Mutational analysis of a minibinder against an Asgard MoaD/ThiS family protein

The target was a MoaD/ThiS family protein from the Asgard group, or possibly one domain of it.

Target sequence: MIILSRALEKAGAKTITVSKSITVSQLLEELKLSDTHVVLVDGKKADLDTELNEDDKVVILPIIAGG

Starting binder sequence: PSAEAVNERFDEAAELFLDNGHPAGQGLVIILYMVMMRMLEKEIYSEKTALDIYEDVKKEFIDNFSERTFRIARRAIIAVFNGEGFEDLLN

The predicted pose of the binder on its target:
Amino acid sequence: MIILSRALEKAGAKTITVSKSITVSQLLEELKLSDTHVVLVDGKKADLDTELNEDDKVVILPIIAGG
Amino acid sequence: PSAEAVNERFDEAAELFLDNGHPAGQGLVIILYMVMMRMLEKEIYSEKTALDIYEDVKKEFIDNFSERTFRIARRAIIAVFNGEGFEDLLN
Repeated sequence: MIILSRALEKAGAKTITVSKSITVSQLLEELKLSDTHVVLVDGKKADLDTELNEDDKVVILPIIAGG
Repeated sequence: PSAEAVNERFDEAAELFLDNGHPAGQGLVIILYMVMMRMLEKEIYSEKTALDIYEDVKKEFIDNFSERTFRIARRAIIAVFNGEGFEDLLN
């Protein structure tokens, strides 16, 4: 079962599996995304300094101001 | 209700707001996604559990979304567990 699959697609979410130990900041930089994105790991908000481990599943959504 | 049924209703609510271009749509997606993920972790699909999780999620995102967005998310959760539609929430 894919959680909120239609809504995530419409919101422009990216779902990725991390392939190596990397920080959220480094991941966003590799994806050429700004730090204005929300990064969720296992249903928790992740800060830029959060370390991600191999095989972590990450959902990245753009923030729209004023929501 | 089953996990699949709750997920379908959460997806429907968030999709409705996004389809209408509602300013709360992005926040609603994030909030409902996190509530659904944590219900799956607990394997408990009830209004009480969903709303308890919602309160934790609200604290985590208090500075990211407006109070209106949080009220809409709470009302959407209640509507799901009471078998109600979502169109009235758009107003």

All structures were computed, and each change in binding reflects how a predictive model rated the variant's interface rather than a measurement.

1. F10M/I30T improved the modelled interface over the starting design and became the reference, the best design so far and the basis for further mutation. In binder helix 1, Met10 only grazed target Leu4, against which Phe10 had rested. In helix 2, the smaller Thr30 kept contact with target Leu61 but not Val38. These reduced contacts did not explain the gain, and neither mutation could be credited alone.

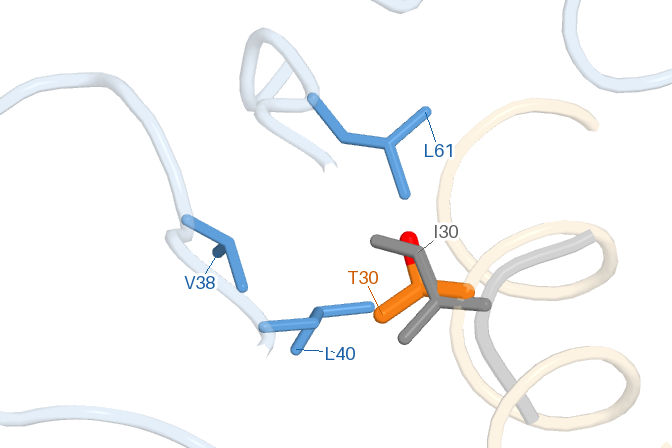
The binder's I30T mutation is shown with the old side chain in gray, the new one in orange, and target Val38, Leu40 and Leu61 in blue. The close-ups each come from a single predicted structure, whose polar contacts are dashed; the text goes by what most predictions agree on, which may be fewer bonds.

2. With D11L/L32Y the modelled interface deteriorated, and the reference stood. Binder Asp11, in helix 1, had hydrogen-bonded to the backbone of target Ser5, Arg6 and Ala7 and formed a salt bridge with Arg6. Leucine offered only nonpolar contact, which probably accounted for the decline, since binder position 32 scarcely reached target Leu4 with either side chain.

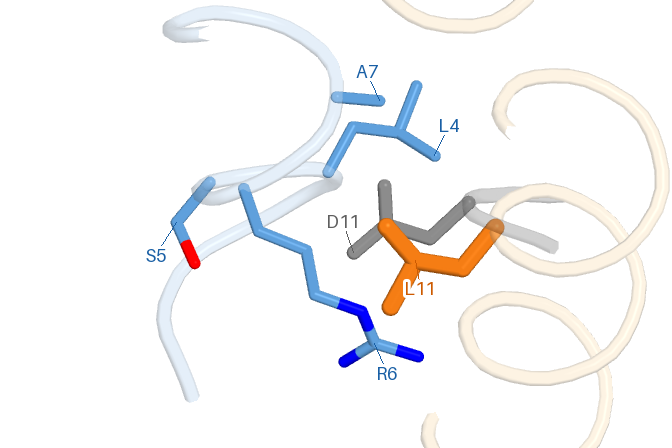
D11L is shown with target Leu4, Ser5, Arg6 and Ala7.

3. Q26N brought an improvement and was carried forward. Like the glutamine it replaced in binder helix 2, Asn26 hydrogen-bonded to the backbone of target Ala11 and Pro62 and touched Ala11 and Ile64. The shorter amide may have held these bonds with less loss of flexibility, although the contacts themselves revealed no advantage.

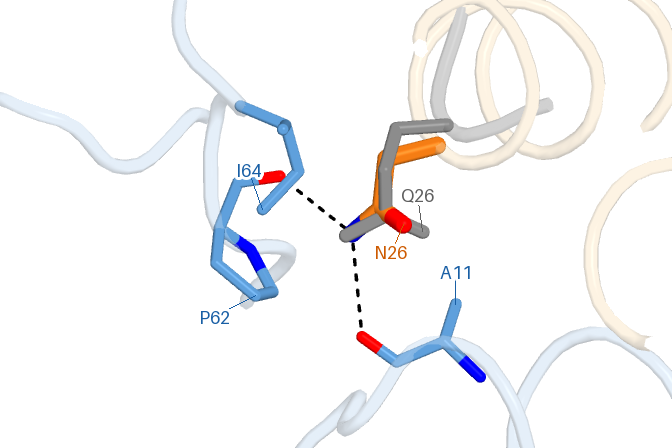
Q26N is shown beside target Ala11, Pro62 and Ile64.

4. D11E left the modelled interface essentially unchanged and was not adopted. Binder Glu11 lost the salt bridge with target Arg6 but preserved the hydrogen bonds to the backbone of Ser5, Arg6 and Ala7. This suggested that a carboxylate meeting the backbone at the start of this target helix mattered more than the charge pair.

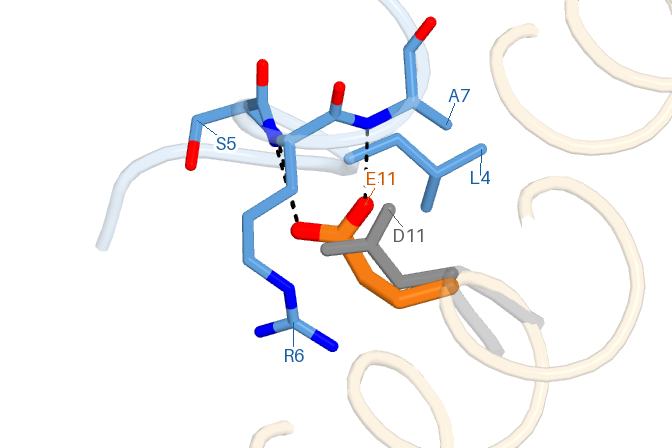
D11E is drawn with target Leu4, Ser5, Arg6 and Ala7.

5. The interface deteriorated with N7H/Y33F, which was discarded. His7 in binder helix 1 kept the asparagine's hydrogen bonds to the backbone of target Ile2 and Leu4, while Phe33 in helix 2 still lay against target Ile3, Leu8 and Leu40. Nearby, binder Asp11 lost its bond to target Ser5. Either the bulkier histidine or the missing tyrosine hydroxyl could have been responsible.

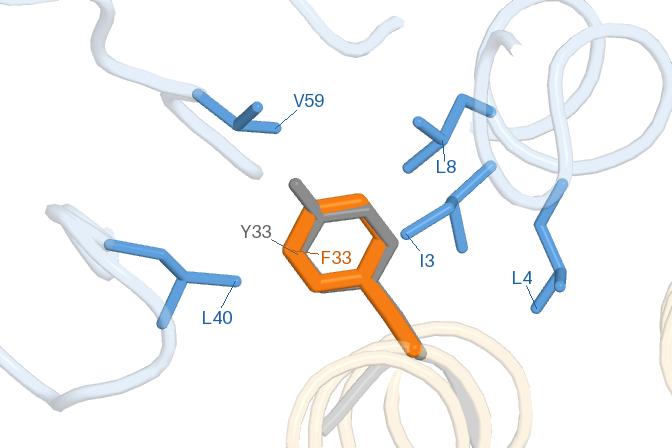
Y33F is shown among target Ile3, Leu4, Leu8, Leu40 and Val59.

6. M34S improved the modelled interface and gave a new reference. Met34 in binder helix 2 had lain across target Leu40, Gly43 and Lys44, whereas serine made a hydrogen bond to the Gly43 backbone. Binder Met37 and Arg38 gained contacts with target Asp42 and Lys44, respectively. A small polar side chain may have let the helix settle more closely against this loop.

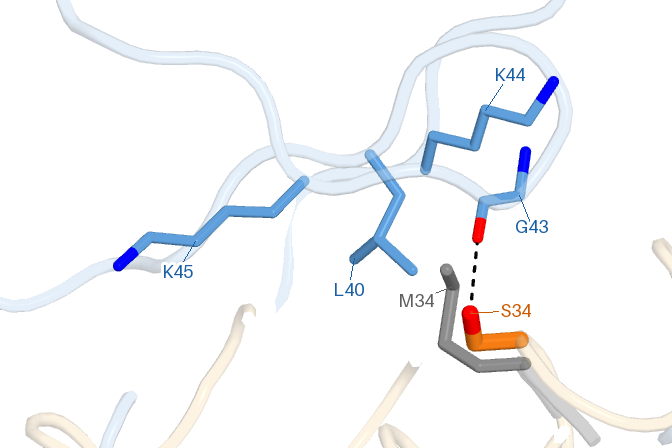
M34S is shown next to target Leu40, Gly43, Lys44 and Lys45.

7. D11E, now in the Ser34 background, again made no appreciable difference and was not kept. As before, the binder's glutamate retained the backbone bonds to target Ser5, Arg6 and Ala7 without the Arg6 salt bridge, supporting the view that either acidic residue could serve.

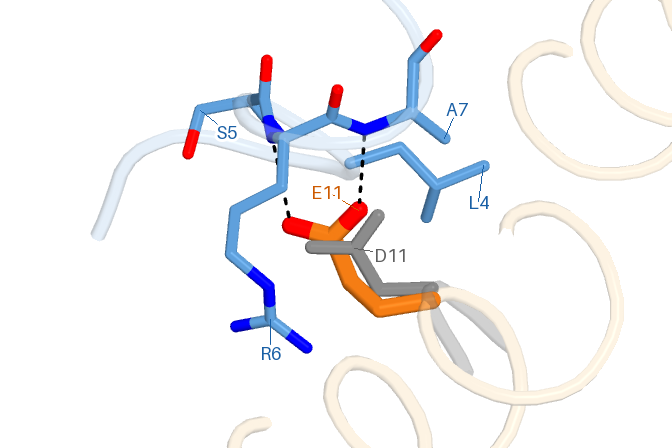
D11E is shown against target Leu4, Ser5, Arg6 and Ala7.

8. Under E15H the modelled interface held steady, as did the reference. Glu15 in binder helix 1 had formed salt bridges with target Arg6 and Lys10; histidine touched both residues without pairing charges. These salt bridges therefore appeared dispensable, perhaps because water competed for the charged groups.

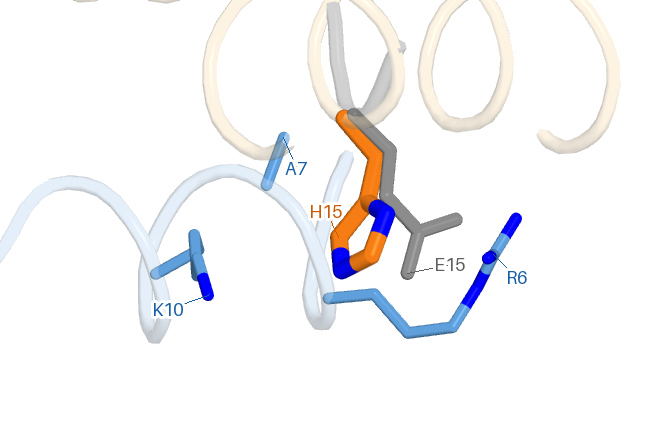
E15H is drawn with target Arg6, Ala7 and Lys10.

9. N26I/V29L caused a deterioration and was set aside. Binder Ile26 could not reproduce the asparagine's hydrogen bonds to target Ala11 and Pro62, and it also lost contact with Ile64. One turn along helix 2, the larger Leu29 reached target Leu4 but no longer touched Ala11. The lost bonds were a plausible cause, though this variant could not separate the mutations.

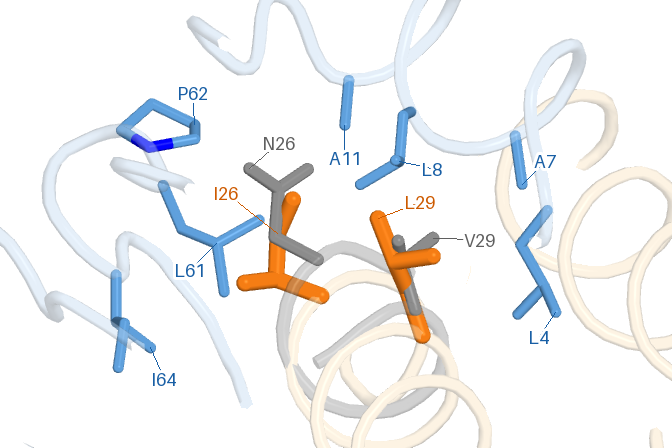
V29L and N26I are shown with target Leu4, Ala7, Leu8, Ala11, Leu61, Pro62 and Ile64.

10. With D11Y/E15Q the modelled interface deteriorated sharply, so the reference was retained. Binder Tyr11 touched target Ile3, Arg6 and Ala7 but made none of the aspartate's polar interactions, and Gln15 only brushed target Lys10. Binder Glu8 also lost its salt bridge with target Arg6, and Asn7 its bond to Ile2. A bulky ring in place of the carboxylate may have unsettled this whole stretch of helix 1.

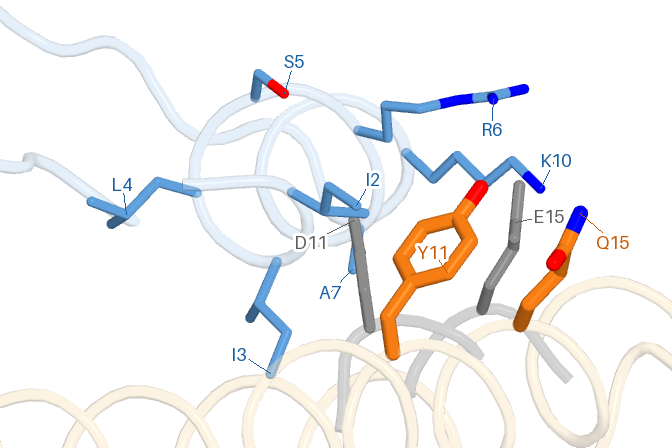
D11Y and E15Q are shown along target Ile2, Ile3, Leu4, Ser5, Arg6, Ala7 and Lys10.

11. N26I alone made the modelled interface deteriorate and was dropped. The binder's isoleucine touched target Ala11 and Ile64, as asparagine had, but formed no hydrogen bonds to the Ala11 or Pro62 backbone. This pointed to the amide as the useful feature and showed that N26I could have sufficed for the decline in variant 9.

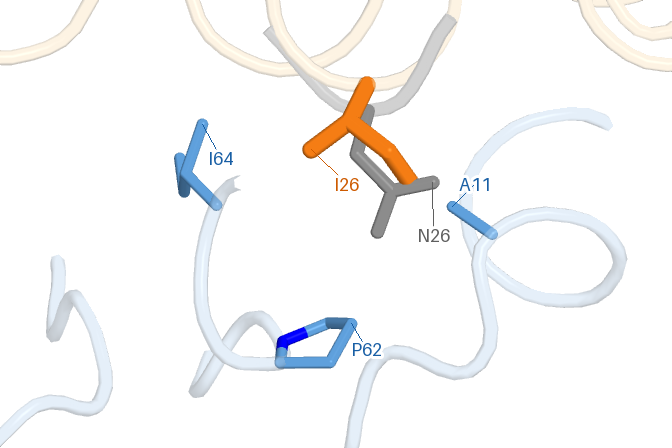
N26I is drawn beside target Ala11, Pro62 and Ile64.

12. M37Q had little effect on the modelled interface and was not retained. Gln37 in binder helix 2 met target Ile3, Asp42 and Gly43, just as methionine had. At this partly polar site, the reach of the side chain seemed more important than its hydrophobicity.

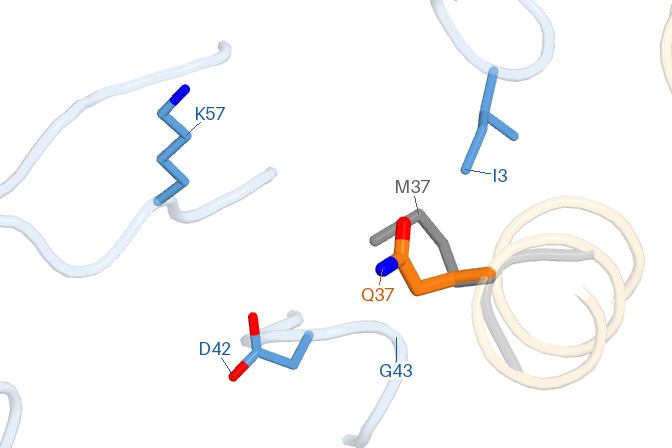
M37Q is shown with target Ile3, Asp42, Gly43 and Lys57.

13. S66A was neutral, leaving the reference in place. This residue, in the loop between binder helices 3 and 4, hydrogen-bonded through its own backbone to that of the target's terminal Gly67. Alanine preserved the bond, so the serine hydroxyl was apparently unnecessary.

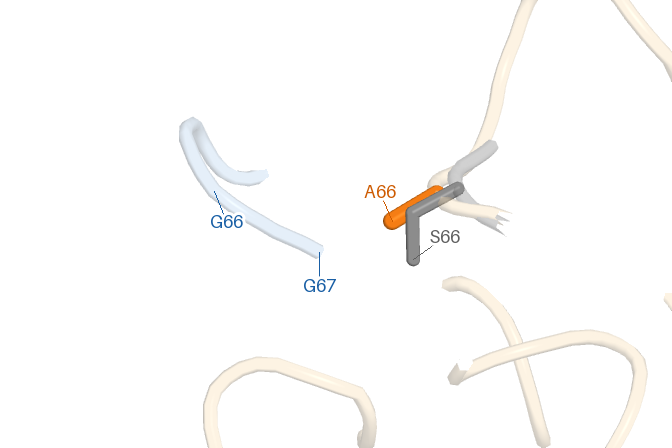
S66A is shown near target Gly66 and Gly67.

14. No clear change followed S66L either, and it was not adopted. Binder Leu66 kept the same backbone bond and added contact with target Gly66 and Gly67. Glycines offer little surface for a leucine to bury, which may explain why the extra bulk brought no benefit.

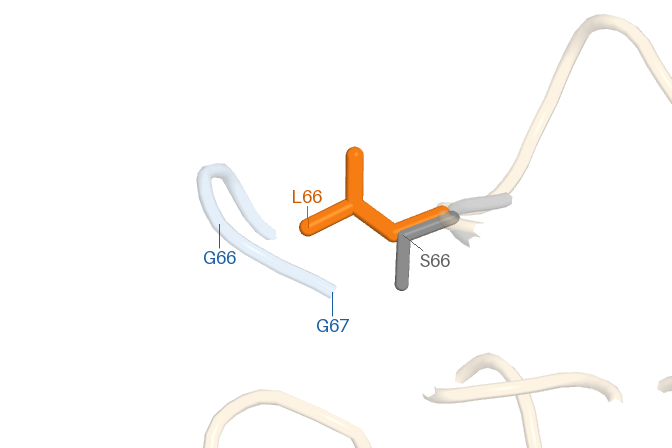
S66L is drawn with target Gly66 and Gly67.

15. E15Q on its own left the modelled interface about level with the reference, which was kept. Binder Gln15 traded the salt bridges with target Arg6 and Lys10 for a hydrogen bond to Lys10. Binder Glu8 and Asp11 also lost their salt bridges with target Arg6, and Asp11 its bond to Ser5, without evident cost. This tolerance implicated D11Y, alone or in combination, in the steep decline of variant 10.

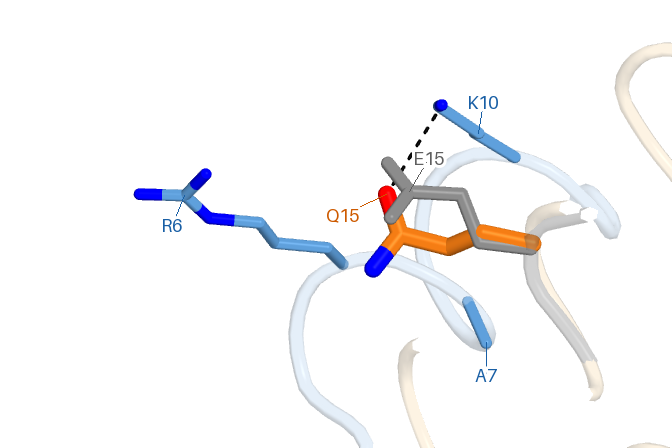
E15Q is shown facing target Arg6, Ala7 and Lys10.

16. A large deterioration accompanied Y33Q/T69E, and the variant was discarded. Binder Tyr33 had occupied a hydrophobic patch formed by target Ile3, Leu8, Leu40 and Val59; glutamine touched Ile3, Leu4 and Leu8 but lost Leu40 and Val59. In binder helix 4, Glu69 touched target Gly67 without the threonine's hydrogen bond to its backbone. Removing the ring from a nonpolar site seemed the likelier cause, but neither mutation was tested alone.

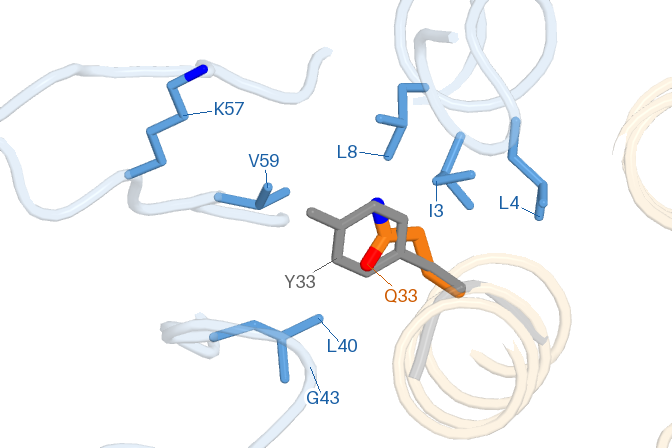
Y33Q is shown among target Ile3, Leu4, Leu8, Leu40, Gly43, Lys57 and Val59.

The best design overall was variant 6, carrying F10M/Q26N/I30T/M34S. Its interface was confidently predicted and greatly improved over the starting model.

Final binder sequence: PSAEAVNERMDEAAELFLDNGHPAGNGLVTILYSVMMRMLEKEIYSEKTALDIYEDVKKEFIDNFSERTFRIARRAIIAVFNGEGFEDLLN

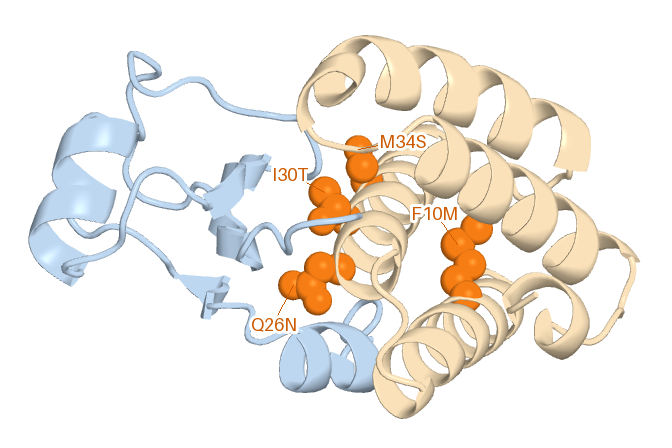
The final complex is shown with the target in pale blue, the binder in pale orange, and the side chains that differ from the start as orange spheres.

The predictions favored a binder that bonded to the target's backbone around a hydrophobic center. On the binder, this meant aspartate or glutamate at position 11 for target Ser5 to Ala7, a short amide at 26 for target Ala11 and Pro62, and a small polar serine at 34 for target Gly43. Binder Tyr33 covered the central patch, and Asn7 and Thr69 bonded to the backbone near either end of the target, although evidence for these three, as for Met10 and Thr30, came only from paired mutations. Binder positions 15, 37 and 66 tolerated the substitutions tried, and individual salt bridges to target Arg6 and Lys10 appeared to matter little. The predictions argued against hydrophobic replacements at binder positions 11 and 26 and, less conclusively, against giving up the tyrosine at 33.